Scientist: The target is the S1 motif domain of polyribonucleotide nucleotidyltransferase from Mycolicibacterium smegmatis: GERFLGTVVKTTDFGAFVSLLPGRDGLVHISKLGKGKRIAKVEDVVKVGDKLRVEIADIDNRGKISLVLV

The starting binder is an antibody Fv: VH: EVQLVQSGAEVKKPGASVKVSCKASGYTFTDASIHWVRQAPGQGLEWIGGIFLFIGKTVYRRKFQGRVTMTADTSTSTVYMELSSLRSEDTAVYYCARTDVDYPYDVWGQGTLVTVSS VL: DVQVTQSPSSLSASVGDRVTITCRSSQSLIDLFGELELSWYLHKPGKAPQLLIYEASKRFSGVPDRFSGSGSGTDFTLTISSLQPEDFATYYCMQSLKSPATFGQGTKVEIK

A model of the two together, with the target as the first chain:
């Protein structure tokens, strides 16, 4: 539930990796990038270098972070 | 080199509490999480819970919820696990282990034997 | 919770034997990042567990080439191609996709 202003560092077919702190990235899945609308490509809505306001939605057992836009 | 060094063996009576320490060195303490795993005599490995130091969040296995507390002291790079209302079934070797996004549970402490007996 | 089940629970083998241990998960272990969240550990009495294989098939640093892992989704295998004297131990698979992390019951590899 913690919120960050993160920077997109990488895009893939399935989502955008967003840096929250040095060495700590999270994933915004493509299904969460459209704010309710279907997205064909991640790069249609975000690019490397973009700032995104995000919230931690989940952390898996290894500390991998899933994010949602806020 | 990354190390986790645990406090020494403990002998406790049923109903008491035990607090085991795990001191981390050789990496940035807040970059990883610390998890606790135990092995009772003749049993396999059982995950108890973990603390995600990046955000200060704890997660506990349901069977330990209400009896376990995990805390950290960043000034000493030390994690603590406290288990209360001890029963004979809690007799086990307790390990702390580090994990991060790169490697699952790659560095383990040496283990702490906790014996619960009348 | 995600259950992982190992087979066999124990086996006897000689030095030089090929050993195969299987691990089955109650659900797929593919995460949102596309990685398989299944790892293998070696555990000897009086020692801490040691990571051997992570992400189903990747050898951890310093682990000999005789150890290999494979798997897809729910079914995973650890193989020791030529068993050495130091390999007599108990082996555990572990899923780390979801908390609680869960271990298989263990496979004790004993000298014949």
């Amino acid at each position: 539930g913690e919120r960050f202003l993160g920077t997109v560092v990488k895009t893939t077919d399935f989502g955008a990796f967003v840096s929250l702190l040095p060495g700590r990235d999270g994933l915004v899945h493509i299904s969460k990038l459209g704010k309710g609308k279907r997205i064909a490509k991640v790069e249609d809505v975000v690019k490397v270098g973009d700032k995104l306001r995000v919230e931690i939605a989940d952390i898996d057992n290894r500390g991998k972070i899933s994010l949602v836009l806020v | 080199e990354v190390q986790l060094v645990q406090s020494g063996a403990e002998v406790k009576k049923p109903g008491a509490s035990v607090k085991v320490s795990c001191k981390a060195s050789g990496y940035t303490f807040t970059d990883a999480s610390i998890h606790w795993v135990r092995q009772a005599p003749g049993q396999g490995l059982e995950w108890i819970g973990g603390i995600f130091l990046f955000i200060g969040k704890t997660v506990y296995r349901r069977k330990f919820q209400g009896r376990v507390t995990m805390t950290a002291d960043t000034s000493t790079s030390t994690v603590y696990m406290e288990l209360s209302s001890l029963r004979s079934e809690d007799t086990a070797v307790y390990y702390c282990a580090r994990t991060d996004v790169d490697y699952p549970y790659d560095v383990w402490g040496q283990g702490t034997l906790v014996t619960v007996s009348s | 919770d995600v259950q992982v089940t190992q087979s066999p629970s124990s086996l006897s083998a000689s030095v030089g034997d090929r050993v195969t241990i299987t691990c089955r998960s109650s659900q797929s272990l593919i995460d949102l990042f596309g990685e398989l969240e299944l790892s293998w550990y070696l555990h000897k009495p009086g020692k801490a567990p040691q990571l051997l294989i992570y992400e189903a098939s990747k050898r951890f640093s310093g682990v000999p080439d005789r150890f290999s892992g494979s798997g897809s989704g729910t079914d995973f295998t650890l193989t020791i191609s030529s068993l050495q004297p130091e390999d007599f131990a108990t082996y555990y698979c572990m899923q780390s996709l979801k908390s609680p992390a869960t271990f298989g019951q263990g496979t004790k590899v004993e000298i014949k």

Where does it sit?

Colleague: Around the target's Asn61–Arg62 loop and the neighbouring strands, which present Phe17, Arg24, Leu27, His29, Ile59 and Lys64. Every structure and outcome here is a computed prediction, untested by experiment. Binder residues are marked VH or VL, and unmarked ones are the target's. Numbering runs sequentially along each chain, without an antibody scheme.

Scientist: What do VH T30I, D100T and D102E do, together with VL I30L?

Colleague: They give a slight predicted gain, and this variant becomes the incumbent, the design to build on. VH Ile30 makes a backbone hydrogen bond to Arg24, while VH Asp31 loses its own. VH Glu102 keeps a backbone hydrogen bond to Arg62, VH Thr100 still only grazes that arginine, and VL Leu30 stays off the target. The unchanged VL Glu35 gains salt bridges to Arg62 and Lys64, which may explain the gain, though no one substitution can claim it.

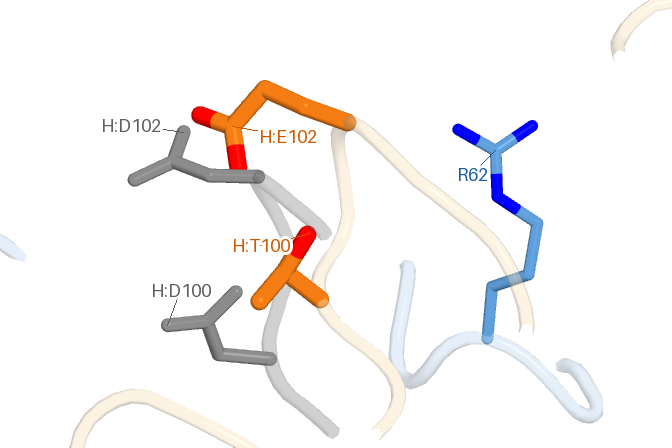
VH D102E and D100T beside Arg62, with old side chains gray, new ones orange and the target blue. Each close-up shows one of several predicted models, with close polar atoms joined by dashes; the text follows the consensus of the predictions, so the two can differ.

Scientist: And VH F52V with VL L32D and S96D?

Colleague: That comes out behind in the prediction and is dropped. In CDR-H2, VH Phe52 lies against Ile59, Asn61 and Gly63, whereas the smaller valine reaches only Asn61. VL Asp96 gives up serine's packing against Asn61 and Arg62, and VH Tyr105 loses its hydrogen bond to Asn61. VL Asp32 still meets His29. A looser fit around the loop may outweigh the new contacts made elsewhere.

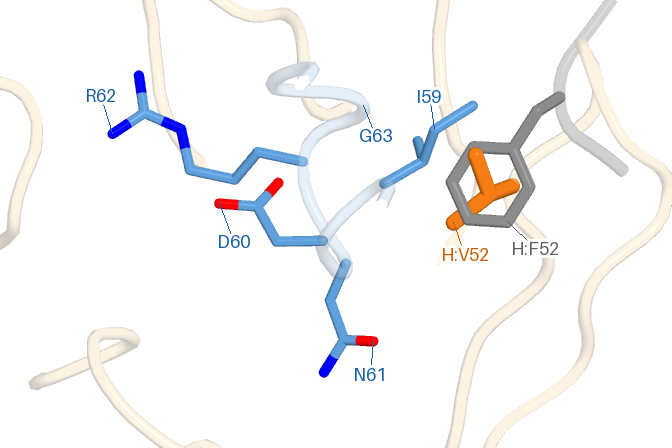
VH F52V with target residues Ile59 through Gly63.

Scientist: What about VL S96D alongside VL G34N and VH Y103H?

Colleague: This is a predicted gain, and all three are carried forward. In CDR-L1, VL Asn34 rests against Phe14, where glycine had no lasting contact. VL Asp96, in CDR-L3, trades packing for a backbone hydrogen bond to Asn61. VH His103 brushes Arg62 as tyrosine did, but nearby VH Val101 adds a backbone-to-backbone hydrogen bond with it. These additions plausibly outweigh VH Phe52 leaving Ile59 and Gly63, though their contributions cannot be separated.

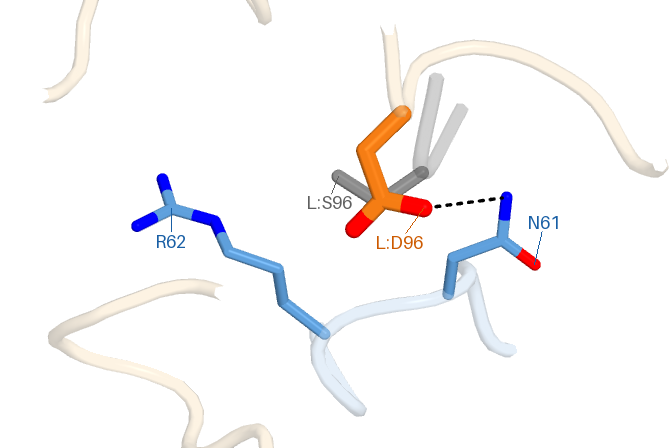
VL S96D with target Asn61 and Arg62.

Scientist: How do VH T99A and T100I fare with VL N34I and E55W?

Colleague: They bring a large predicted loss, so the incumbent stays. The binder can no longer be placed reliably. In the incumbent, VL Glu55 of CDR-L2 forms a salt bridge with Arg62, VH Thr99 sits against the same arginine, and VL Asn34 meets Phe14. Replacing that acid with bulky, neutral tryptophan is one plausible cause.

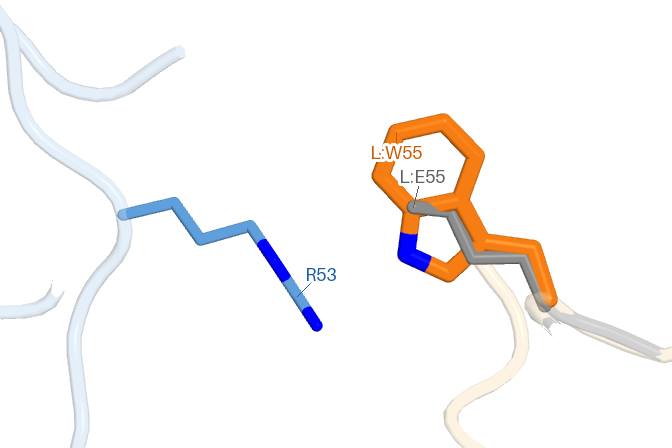
VL E55W with target Arg53, the old binder overlaid on the new pose.

Scientist: What does VL L32D do alone?

Colleague: It comes out slightly ahead in the prediction and joins the incumbent. Leucine and aspartate both lie against His29, so the contacts do not explain the difference. The result does make VH F52V the likelier culprit in the earlier trio, since both its companions have now appeared in gains.

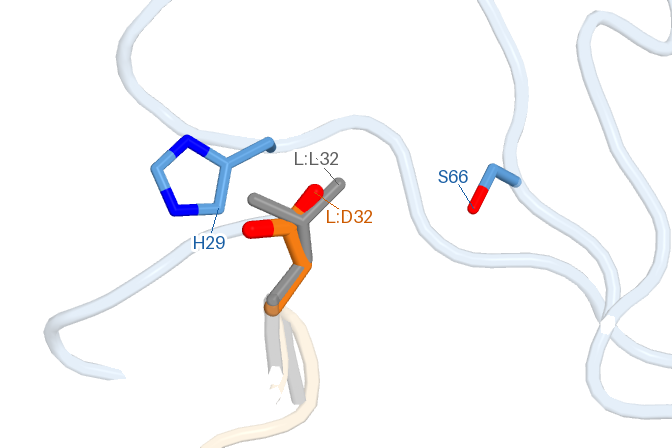
VL L32D with target His29 and Ser66.

Scientist: Suppose VH F52V and T99A are combined with VL E35L?

Colleague: The variant falls far behind in the prediction and is discarded. VH Val52 still touches Asn61, and VH Ala99 still touches Arg62. VL Leu35, however, settles against Phe14 and cannot make glutamate's salt bridges to Arg62 and Lys64. Backbone hydrogen bonds from VH Val101 and VH Glu102 to Arg62 also go. Both the lost charge pairing and the disturbed CDR-H3 probably matter.

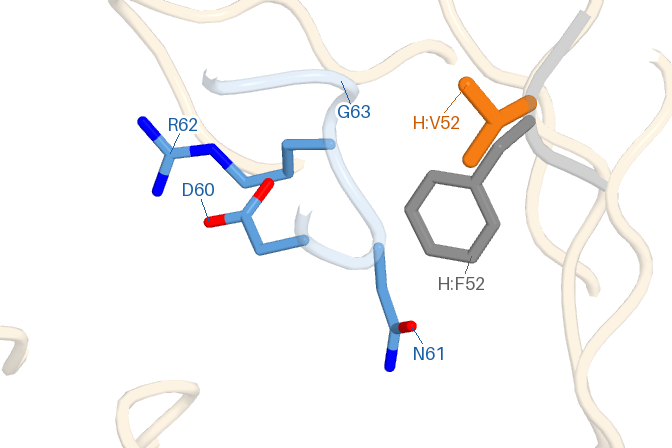
VH F52V with target Asp60 through Gly63, the old binder overlaid on the new pose.

Scientist: And VH F54Y with VL F33K, N34L and D96N?

Colleague: The predicted loss is large, and none is kept. With no dependable arrangement of the complex, only the old contacts offer clues. VH Phe54 meets Arg24, VL Asn34 meets Phe14, and VL Asp96 holds Asn61. VL Phe33 covers Phe17, Leu27 and Lys64. Lysine there would put a positive charge on a greasy patch beside another lysine, which looks unfavorable.

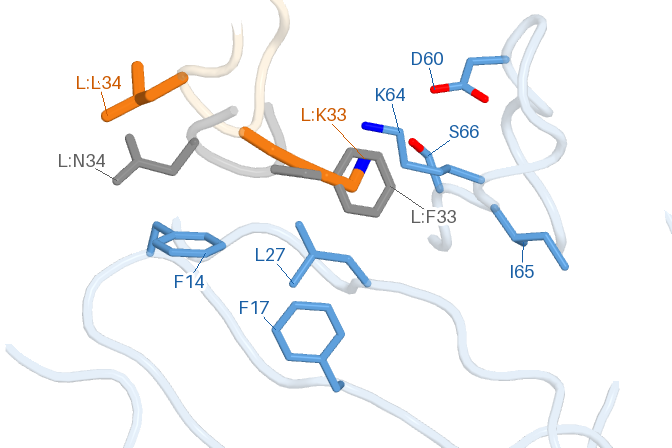
VL F33K and N34L with target residues including Phe14, Phe17, Leu27 and Lys64.

Scientist: What happens with VH F52I and E102D plus VL D32L and D96N?

Colleague: The prediction is essentially level, and the incumbent remains. VH Asp102 and VL Asn96 preserve the backbone hydrogen bonds to Arg62 and Asn61 respectively, and VL Leu32 still meets His29. VH Ile52 loses touch with Asn61, suggesting that this contact matters little in this setting.

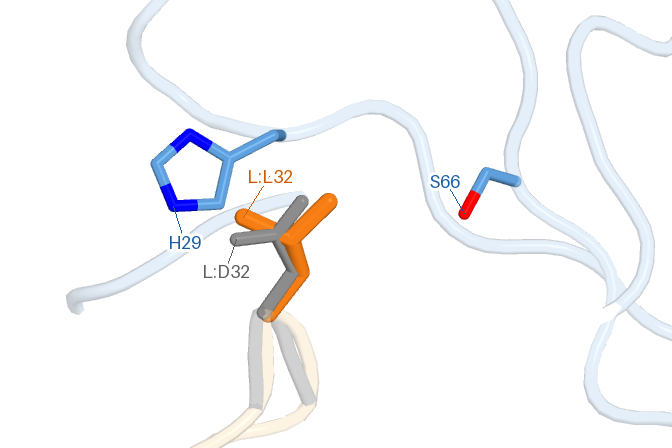
VL D32L with target His29 and Ser66.

Scientist: How about VH S33L, T99D and T100W with VL F33E?

Colleague: That comes out far behind in the prediction and is set aside, with the binder's position uncertain. VH Ser33 and VH Thr100 only skim Asn61 and Arg62 respectively, so larger residues might crowd the loop, while VH T99D alters a direct neighbour of Arg62. VL F33E replaces the ring over Phe17 and Leu27 with a charge. Any of these could contribute.

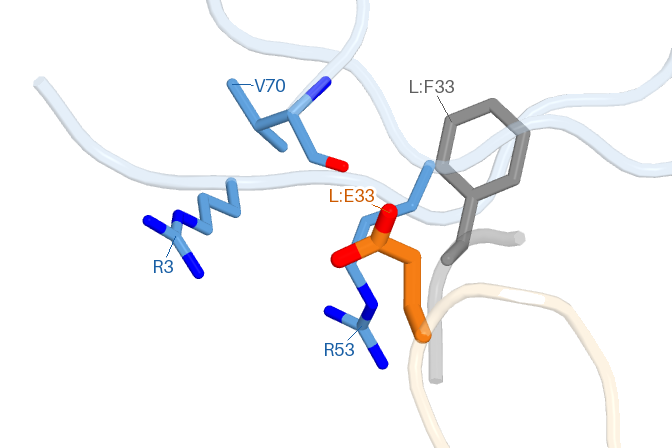
VL F33E with target Arg3, Arg53 and Val70, the old binder overlaid on the new pose.

Scientist: And VL D31H by itself?

Colleague: This single substitution causes a large predicted loss, so aspartate stays. VL Asp31 forms a salt bridge with Lys64 while sitting near the like-charged Asp60. Histidine should ease that repulsion, yet no trustworthy binding mode remains. The pairing with Lys64 seems to matter more, although histidine's bulk may also fit poorly.

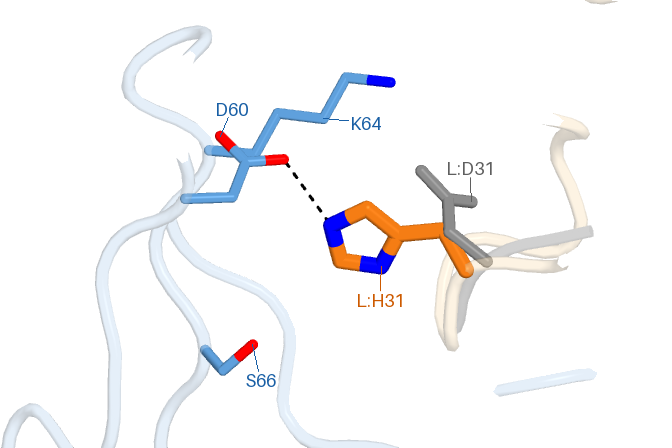
VL D31H with target Asp60, Lys64 and Ser66.

Scientist: What of VH S33L, V101I and H103D with VL F33D?

Colleague: They land far behind in the prediction and are dropped. The complex is too uncertain to read. In the incumbent, VH Ser33 and VH His103 make only glancing contact, while VH Val101 hydrogen-bonds to Arg62 and nestles against Gly63. Every charged replacement for VL Phe33 has now accompanied a large loss, suggesting that Phe17 and Leu27 need a hydrophobic partner, though other substitutions were always present.

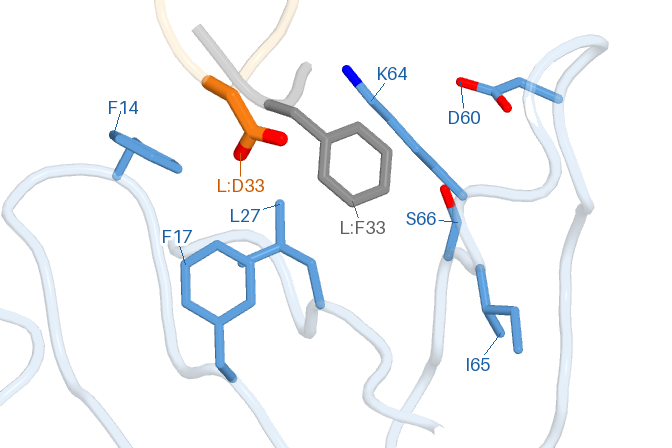
VL F33D with target residues including Phe17, Leu27 and Lys64.

Scientist: Where do VH F52I and T99A with VL D32L and L97V end up?

Colleague: Behind in the prediction, leaving the incumbent in place. The first three retain their contacts with Asn61, Arg62 and His29 respectively, and VL Val97 loses a marginal touch on Asn61. VH Val101 and VH Glu102 lose their backbone hydrogen bonds to Arg62, although VH Thr100 gains one. Similar bonds disappeared in an earlier variant carrying VH T99A, so that threonine may help position CDR-H3.

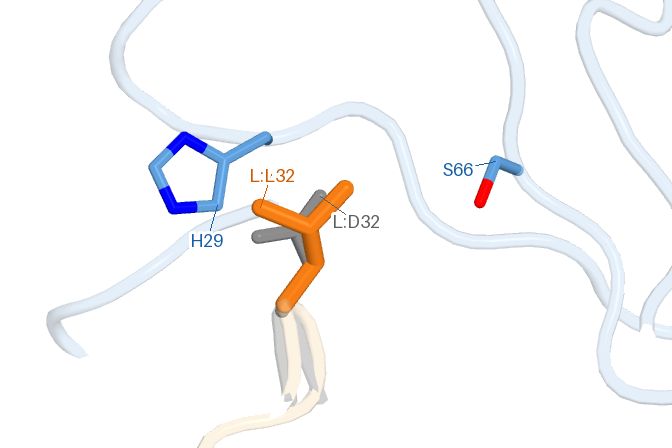
VL D32L beside target His29 and Ser66.

Scientist: What about VH F54Q, T100D and P104W?

Colleague: There is no appreciable predicted change, and they are not adopted. VH Gln54 lies against Arg24 as phenylalanine did, and VH Trp104 takes over proline's contact with Arg62. VH Asp100 gains a backbone hydrogen bond to Arg62 as VH Glu102 loses one. VH Ser33 bonds to the backbone of Asn61, while VH Asp31 loses a salt bridge to Arg24. The exchanges appear to cancel.

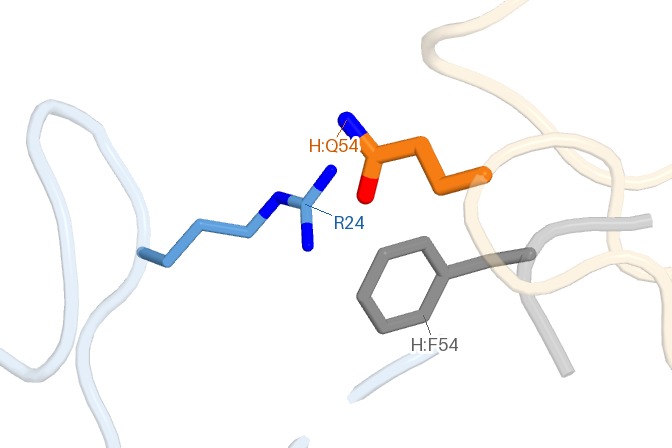
VH F54Q with target Arg24.

Scientist: And VL E35N alone?

Colleague: It is a predicted loss, so glutamate is retained. VL Glu35 bridges to both Arg62 and Lys64, whereas the shorter, neutral asparagine scarcely reaches Lys64. Added packing of VL Glu37 against Arg62 does not make up for it. Together with the leucine variant, this suggests that the position needs negative charge and perhaps reach.

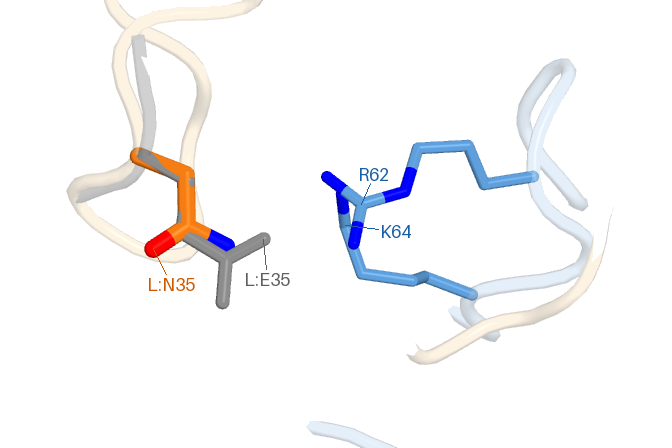
VL E35N with target Arg62 and Lys64.

Scientist: Which design is best overall?

Colleague: The incumbent carrying VH T30I, D100T, D102E and Y103H with VL I30L, L32D, G34N and S96D. It comes out far ahead of the start in the prediction, with moderate confidence in its interface.

Its sequence is: VH: EVQLVQSGAEVKKPGASVKVSCKASGYTFIDASIHWVRQAPGQGLEWIGGIFLFIGKTVYRRKFQGRVTMTADTSTSTVYMELSSLRSEDTAVYYCARTTVEHPYDVWGQGTLVTVSS VL: DVQVTQSPSSLSASVGDRVTITCRSSQSLLDDFNELELSWYLHKPGKAPQLLIYEASKRFSGVPDRFSGSGSGTDFTLTISSLQPEDFATYYCMQDLKSPATFGQGTKVEIK

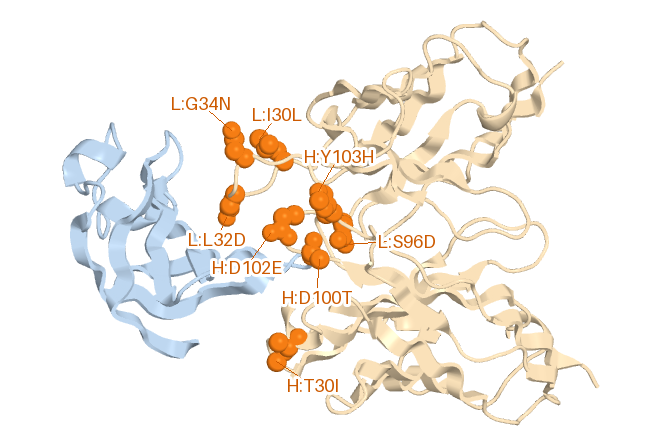
The whole final complex, with the target pale blue, the binder pale orange and side chains that differ from the start as orange spheres.

Scientist: So what does this target want from a binder?

Colleague: The predictions favor acidic side chains around Arg62 and Lys64. Single substitutions support VL Asp31 and VL Glu35, and the modelled salt bridges also point to VL Glu37 and VL Glu55. Aspartate at VL 32, beside His29, offers a small edge over leucine.

Less directly, they favor a hydrophobic ring at VL 33 over Phe17 and Leu27, asparagine at VL 34 against Phe14, and backbone hydrogen bonds from VL 96 to Asn61 and from CDR-H3 to Arg62, with VH Thr99 retained. VH 54 and VH 104 appear more tolerant. The changes to avoid are neutralizing the acids that face Arg62 and Lys64, putting a charge at VL 33, and disturbing the fit of CDR-H3 against Arg62.